Engineer: The target is the Bacillus tyrosine recombinase XerD, with this sequence: MASIHPYKTSKGKQKYFVAYDVYDENGERHQKKKRGFDKKKDAKEFIAEVESAINKGMYIQTPKITVNDYLERWLEVKSINIGSQTVTLYKNSLKNYIYPYIGDILLANLKTEHINNFIHALYTKDRGKGKIGYAYKTIKRSHEIVSAALDYGVDNKLIKTNVAKKAILPKEPKRKRIDVWDLEQANQFLETSKEDEQNRYHLAYAIAIICGMRQGEILGLTWKDVDLEDNLLYVEQTLSHDGKEILDDTKTKKSRRTIEFSESLADQFRQQKKIIESEKEKFGDDYQDQDLVICTELGNPINARNVLRKQAKLMKKAGVPKITFHDLRHVHASLMLYFGHDIKEISERLGHAKSSFTYDTYVHIMSKTKKKLIDNLQRSIKL

The starting design is a 65-residue minibinder: MKIYEKLSANPNITDEEIVKILRQASREGKEEDAMDVFEVMDWRGMLDDKVTVSRVDGVRFVRFR

Predicted complex (target, then binder):
């Protein structure tokens, strides 16, 4: 299979070349030649090394291409079985975080040192305005993309090893983990909200926490949607984001639902109705009666941004963790789990089309809730 | 706040563009901007069944379904 052949250089010097066969991944034969051996002994040693490498499956012929060209080829192949958004994400990471640092290096010359330098460059990048370095998750994802492409190269015998696997990643920064509020925090927020005399939105926050409604559903509530004899809310419409119209939920028909609420919340609805009647009398013909439960002093829809601004002030004043208005629905679900309600019941109140969506969203909370239920039982039982 | 107003004033922005903005804010560690974008996504009905949301250490990640 391998053969040694003498030849003469242009200067008349006798040398040897070796002709030998290698097989690609399809089993197809390719003949290779290695020239320039001064002694036949050296050519024989080369043959022994090649045959040993072939027998051990260690013979690798790495293409002479840059990391940039290799990653583009890899992504084209990978794109067949990943979604278009994932492809776009990878392309952005390649362009912004990978190509500038290692893209011009030949694949055959890529070393762990180059990967470590690339990671360090991302970690130390001056991004302006006192911001140093990219987020840990960005760095980690960029590393994972490079490593996956190199694993593909190892699997297809284009490179011998994945040099990115031993790279040194920065320490994951300590991040403030903010779970949704517990019962004490929810009560502290609602008490602070109720006691704030400049807070027009207390009822909106109470509905979000007690009923689990979306902000647009709350701000689009009319008095026709509130049954104060049976303590029921009918969720059938939403306020548009710009506040200019009430939208029939033809886009969201699956979210139509009926929600029971407490007599305590019913009293707050009755109090709101009295406030609105007083404002109608005070402002007379200037009042714009649109039948809204949550409205301005003149009966107009609330600007949603003002609800968010006031929420932020109230959370700071109450000393509770900062969460979004949407997260108040997670508070509702967490409290329902705390009191022993099941996922299907919670899913129906939240307007989720499938219970699996609710389960996937809240499974990480359930272990803490189960401990509290057992602790409450044990605390309540005496010999 | 300013990103909430910018997105709210642009009725022609796509769901894909909003998710791009959220991901950029998360990559940059701009937690308050990310919260604002998430509130806009809620108003657009995206959080119902158009995206999957996960939370890791208080940071939100989204994927289209």
């Amino acid at each position: 299979m391998a053969s040694i052949h003498p030849y003469k250089t242009s200067k008349g010097k006798q040398k040897y070349f070796v002709a030998y066969d290698v097989y690609d991944e399809n089993g197809e034969r390719h003949q290779k030649k290695k020239r320039g051996f001064d002694k036949k002994k050296d050519a024989k040693e080369f043959i022994a090394e090649v045959e040993s490498a072939i027998n051990k499956g260690m013979y690798i012929q790495t293409p002479k291409i840059t990391v940039n060209d290799y990653l583009e080829r890899w992504l084209e192949v990978k794109s067949i079985n990943i979604g278009s958004q994932t492809v776009t994400l990878y392309k952005n990471s390649l362009k912004n975080y990978i190509y500038p640092y290692i893209g011009d290096i030949l694949l055959a010359n890529l070393k762990t040192e180059h990967i470590n330098n690339f990671i360090h460059a991302l970690y130390t990048k001056d991004r302006g305005k006192g911001k140093i370095g990219y987020a840990y998750k960005t760095i980690k994802r960029s590393h994972e993309i490079v490593s996956a492409a190199l694993d593909y190269g190892v699997d297809n015998k284009l490179i011998k090893t994945n040099v990115a696997k031993k790279a040194i990643l920065p320490k994951e920064p300590k991040r403030k983990r903010i779970d949704v509020w517990d019962l004490e925090q929810a009560n502290q927020f609602l008490e602070t909200s109720k006691e704030d005399e400049q807070n027009r939105y207390h009822l909106a926050y109470a509905i979000a926490i007690i009923c689990g409604m979306r902000q647009g559903e709350i701000l689009g509530l009319t008095w026709k949607d509130v049954d104060l004899e049976d303590n029921l809310l009918y969720v059938e419409q939403t306020l548009s984001h710009d506040g200019k119209e009430i939208l029939d939920d033809t886009k969201t028909k699956k979210s139509r639902r009926t929600i029971e609420f407490s007599e305590s919340l019913a009293d707050q609805f009755r109090q709101q109705k009295k406030i609105i009647e007083s404002e109608k009398e005070k402002f007379g013909d200037d009042y714009q009666d649109q039948d809204l439960v949550i409205c301005t002093e003149l009966g107009n829809p609330i600007n949603a941004r003002n609800v968010l601004r006031k929420q932020a002030k109230l959370m700071k004043k109450a000393g509770v963790p900062k969460i979004t208005f949407h997260d108040l629905r997670h508070v509702h679900a967490s409290l329902m789990l705390y009191f022993g309600h099941d996922i299907k019941e919670i899913s129906e109140r939240l307007g989720h089309a499938k219970s699996s969506f609710t389960y996937d969203t809240y499974v990480h909370i359930m272990s803490k809730t189960k401990k509290k239920l057992i602790d409450n039982l044990q605390r309540s039982i005496k010999l | 706040m300013k990103i909430y107003e910018k997105l709210s004033a642009n009725p022609n922005i796509t769901d894909e563009e909003i998710v791009k903005i959220l991901r950029q804010a998360s990559r940059e560690g701009k937690e308050e901007d990310a919260m604002d974008v998430f509130e806009v996504m809620d108003w657009r009905g995206m959080l119902d069944d158009k995206v999957t949301v996960s939370r890791v250490d208080g940071v939100r990640f989204v994927r289209f379904r």

How does it sit on the target?

Analyst: All structures and outcomes here are computed predictions, not measurements, and real binding may differ. The binder leans mainly on helices 1 and 3. In helix 3, W43 nestles among the target's Q215, G216, L219, S240, H241 and A304, while M35, F38, E39 and D42 follow the target stretch from K322 to H326. In helix 1, Y4 and S8 hydrogen bond to target H241, and E5 pairs with target R305 and R309. The binder's loops and strands add further contacts, many of them salt bridges.

Engineer: What does R63E do in the binder's second strand?

Analyst: The mutant ranks better and becomes the parent, the design that further substitutions build on. Neither arginine nor glutamate holds a lasting contact here, so direct interactions don't explain the gain. The binder repositions, and a more negative charge may suit a site so rich in arginine and lysine.

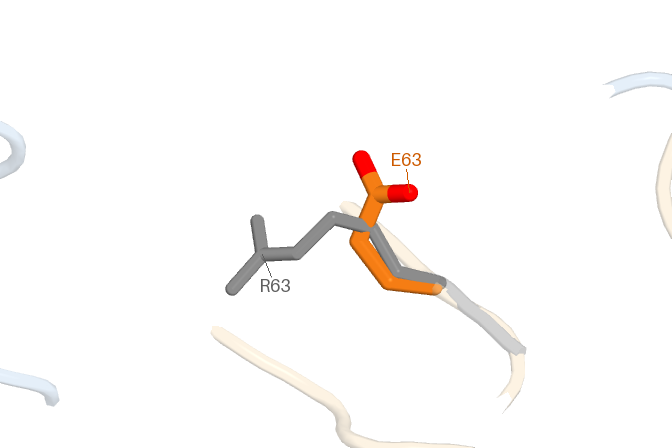
R63E is shown with the old binder overlaid on the new pose, the old side chain gray and the new one orange; target residues, blue in close-ups, are too distant to appear here. The close-ups each come from a single predicted structure, whose polar contacts are dashed; some don't hold up in repeat predictions, and the text doesn't count them.

Engineer: And E39Y, in the binder's helix 3?

Analyst: Predicted affinity decreases sharply, so the parent stays. The glutamate lies against target L308, T324 and F325 and hydrogen bonds to the F325 backbone. With tyrosine, the binder cannot be placed reliably. A bulky ring probably fits poorly where a carboxylate meets the target's main chain.

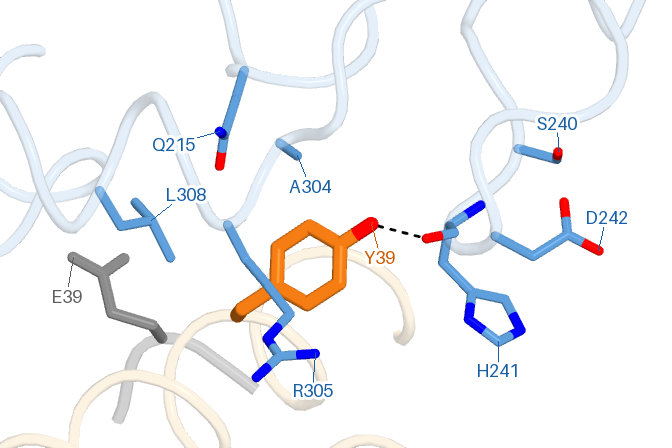
E39Y is shown with target Q215, S240, H241, D242, A304, R305 and L308.

Engineer: How about Y4F in the binder's helix 1, together with D48N in a loop?

Analyst: That pair ranks far worse and is dropped. In the parent, Y4 hydrogen bonds to target H241 and rests against R305 and L308, while binder D48 forms salt bridges with target R214 and R329. Phenylalanine lacks the hydroxyl and asparagine lacks the charge. Either loss could matter, but they come together, and the mutant has no trustworthy pose to inspect.

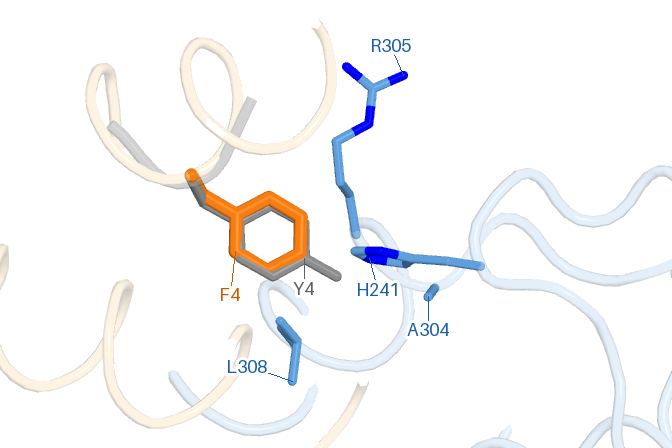
Y4F is overlaid on the parent's pose beside target H241, A304, R305 and L308.

Engineer: What happens with K2D, in the loop at the binder's N-terminus?

Analyst: Predicted binding is stronger, and K2D joins R63E in the parent. The lysine has no regular partner, whereas aspartate forms salt bridges with target R305 and R309, plausibly turning repulsion into attraction. The binder also moves. Its D36 now pairs with target R305 while its E5 stops doing so, and its M1 leaves target L308 and R309.

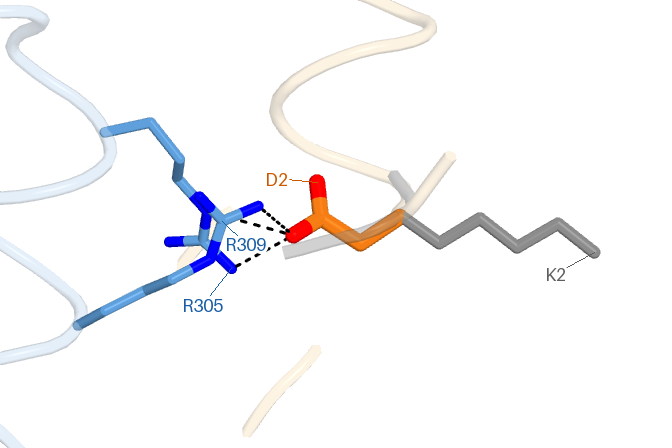
K2D is shown near target R305 and R309, with the old binder overlaid on the new pose.

Engineer: What about the binder substitutions E28N in helix 2 and W43H in helix 3, made together?

Analyst: Predicted binding is much weaker, and neither is kept. E28 has no persistent contact, but W43 hydrogen bonds to target Q215 and fits against G216, S240, H241 and A304. The mutant's placement is uncertain. The likelier cause is that histidine's smaller, more polar ring cannot fill the tryptophan's space, though the pairing prevents a firm assignment.

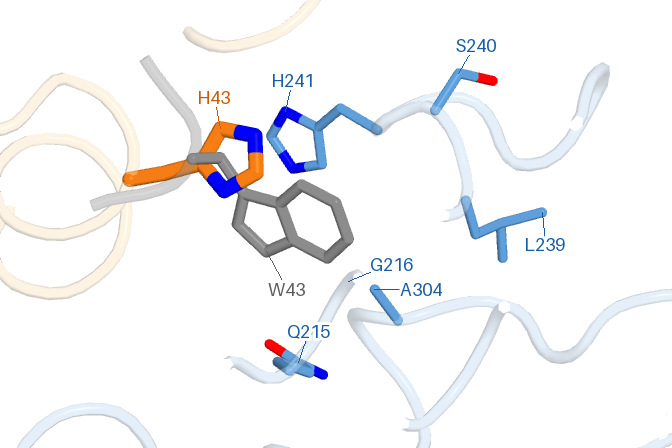
W43H is overlaid on the parent's pose among target Q215, G216, L239, S240, H241 and A304.

Engineer: How does D2E fare in the binder?

Analyst: It ranks worse, so aspartate remains. The salt bridges to target R305 and R309 disappear as the binder resettles, and glutamate finds no stable replacement. Since the charge is unchanged, the extra methylene presumably puts the carboxylate in a less useful place.

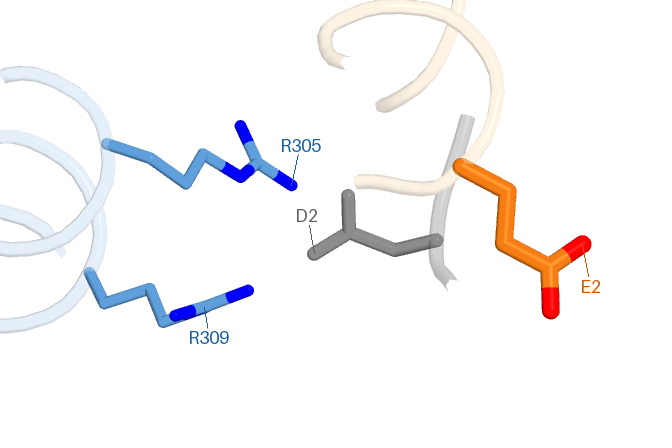
D2E is shown with target R305 and R309.

Engineer: And F38Y, in the binder's helix 3?

Analyst: Predicted affinity is about the same, and the parent keeps phenylalanine. Both rings rest against target H326. Tyrosine also reaches target T324, and in the adjusted pose binder W43 meets target L219, but the added contact brings no clear benefit.

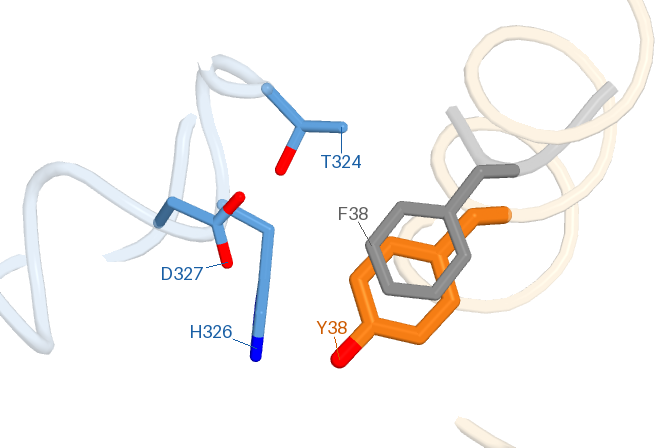
F38Y is shown beside target T324, H326 and D327.

Engineer: What does R55K do in the binder's first strand?

Analyst: The ranking is essentially unchanged, and the substitution isn't carried forward. Arginine's salt bridge to target D327 gives way to lysine lying against target D179. The binder moves, bringing its R65 against target F357. These exchanges may roughly cancel.

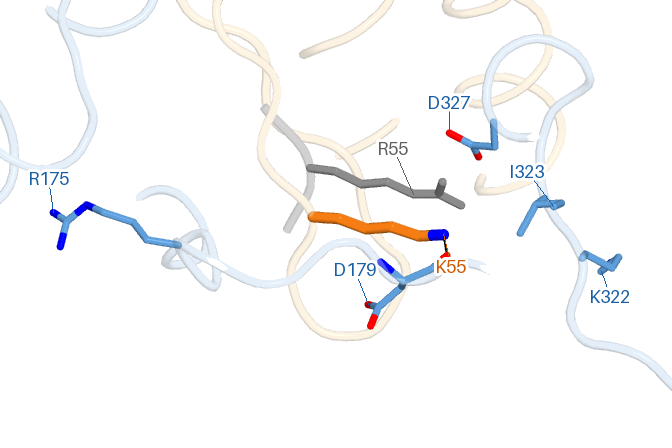
R55K is shown with target R175, D179, K322, I323 and D327.

Engineer: Suppose the binder takes E28T in helix 2 along with F38I in helix 3.

Analyst: Predicted affinity increases, and both enter the parent. Position 28 has no consistent target contact before or after. At 38, a ring against target H326 is exchanged for a branched side chain against T324. As the binder resettles, its W43 reaches target L219, its V56 meets target K176, and its R55 makes a main-chain hydrogen bond with the backbone of target R177. Binder E5 loses its contact with target R305, and binder R60 its salt bridge to target D327.

The smaller isoleucine may allow better seating. Reaching T324 and L219 seems insufficient, since the F38Y mutant does that too, and neither substitution can be credited alone.

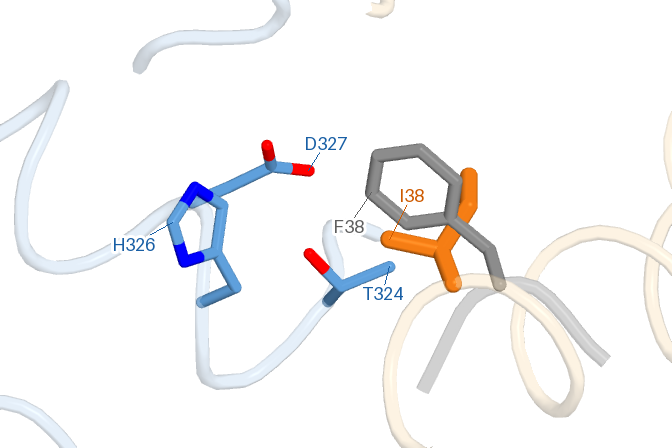
F38I is shown beside target T324, H326 and D327.

Engineer: What about R65E, at the binder's C-terminus?

Analyst: This mutant ranks far worse, so arginine stays. R65 lies against target F357 and forms a salt bridge with D360. Glutamate only grazes target S355, and in the altered pose binder V56 loses target K176. This patch appears to favor a long, positive side chain, however basic the site is elsewhere.

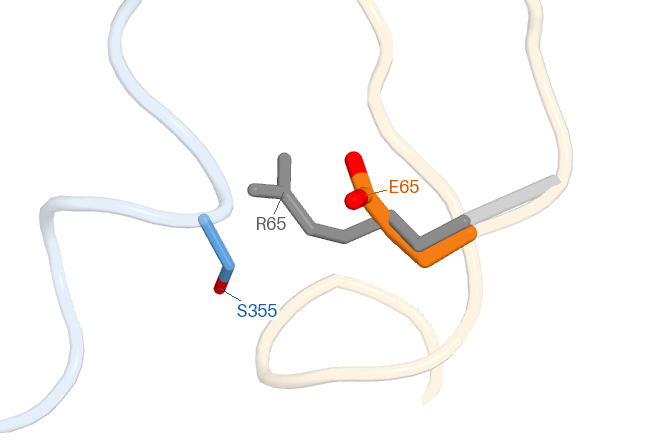
R65E is shown near target S355, with the old binder overlaid on the new pose.

Engineer: And Y4D, in the binder's helix 1?

Analyst: There is a large decrease in predicted affinity, and the parent is retained. Aspartate gains a salt bridge to target R305 but gives up tyrosine's hydrogen bond to H241 and its packing against H241, R305 and L308. Binder D2 also loses its bridges to target R305 and R309, and binder E5 its bridge to R309. The new charge pair seems a poor trade for a ring that may position this whole end of the binder.

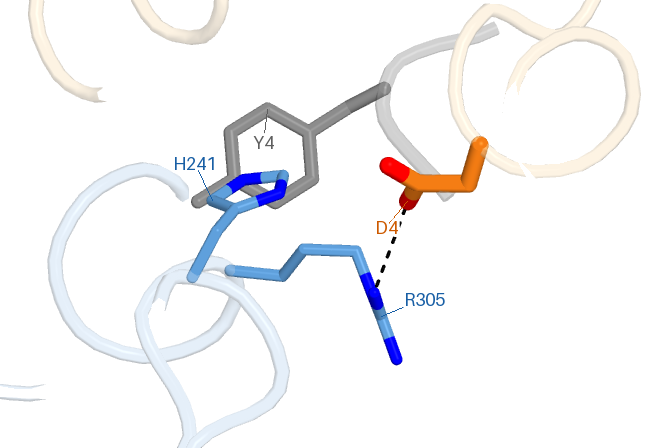
Y4D is shown with target H241 and R305, with the old binder overlaid on the new pose.

Engineer: How does the binder respond to W43T in helix 3 plus F61E in strand 2?

Analyst: It ranks far worse, and both are set aside. In the parent, W43 fills the pocket around target Q215, L219 and H241, and binder F61 leans on target K176. No dependable pose emerges for the mutant. Threonine would probably leave much of that pocket empty, consistent with the mutant carrying W43H, but F61E may contribute too.

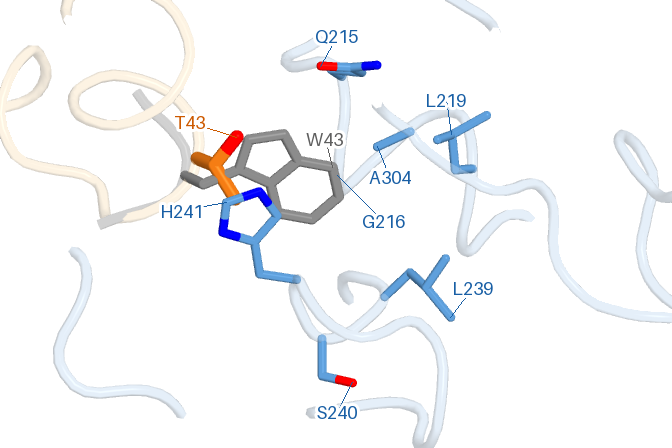
W43T is overlaid on the parent's pose among target Q215, G216, L219, L239, S240, H241 and A304.

Engineer: What does D2S do in the binder?

Analyst: Predicted binding is far weaker, so D2 is kept. Serine merely brushes target R305, where aspartate bridges to R305 and R309, and binder S8 loses its hydrogen bond to target H241. Taken with lysine and glutamate, this suggests that position 2 needs both a negative charge and a short reach.

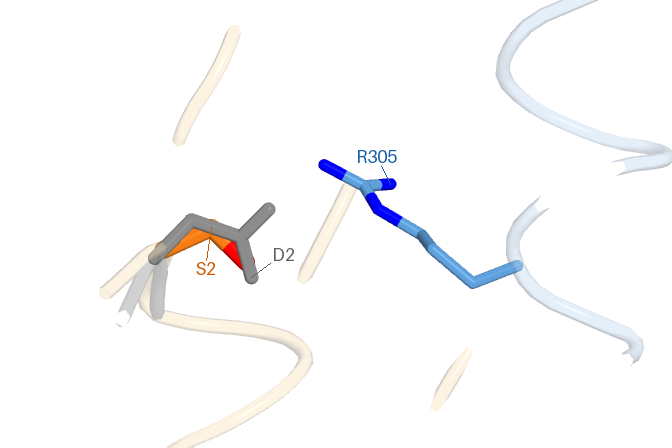
D2S is shown near target R305, with the old binder overlaid on the new pose.

Engineer: Which design ranks best overall?

Analyst: The one carrying K2D, E28T, F38I and R63E, which ranks far better than the start and has a confidently predicted interface. In this complex, binder E63 does have a salt bridge partner, target K176. The sequence is: MDIYEKLSANPNITDEEIVKILRQASRTGKEEDAMDVIEVMDWRGMLDDKVTVSRVDGVRFVEFR

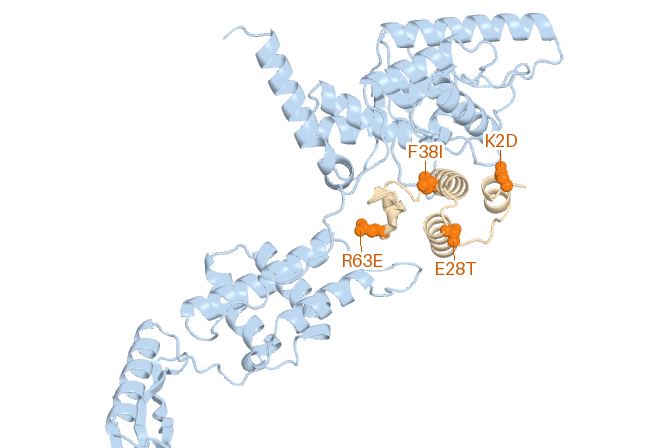
The whole final complex is shown with the target pale blue, the binder pale orange and the side chains that differ from the start as orange spheres.

Engineer: So what does this target want from a binder?

Analyst: The predictions favor a helix 3 with tryptophan at 43, filling the pocket by target Q215 and H241, and glutamate at 39, meeting the backbone of target F325 and H326. Near the binder's N-terminus they favor tyrosine at 4 against target H241, and aspartate at 2 facing target R305 and R309. Charge is best matched locally, with binder D48 opposite target R214 and R329, E63 by target K176, and R65 by target F357 and D360. The case for W43 and D48 rests on their contacts and on paired substitutions.

There is more freedom at binder position 55, which accepts lysine, and at 38, which accepts tyrosine and ranks better as isoleucine alongside T28. The predictions argue against shrinking 43, putting a bulky ring at 39, trading the tyrosine at 4 for a small acid, lengthening or neutralizing the aspartate at 2, and reversing the charge at 65.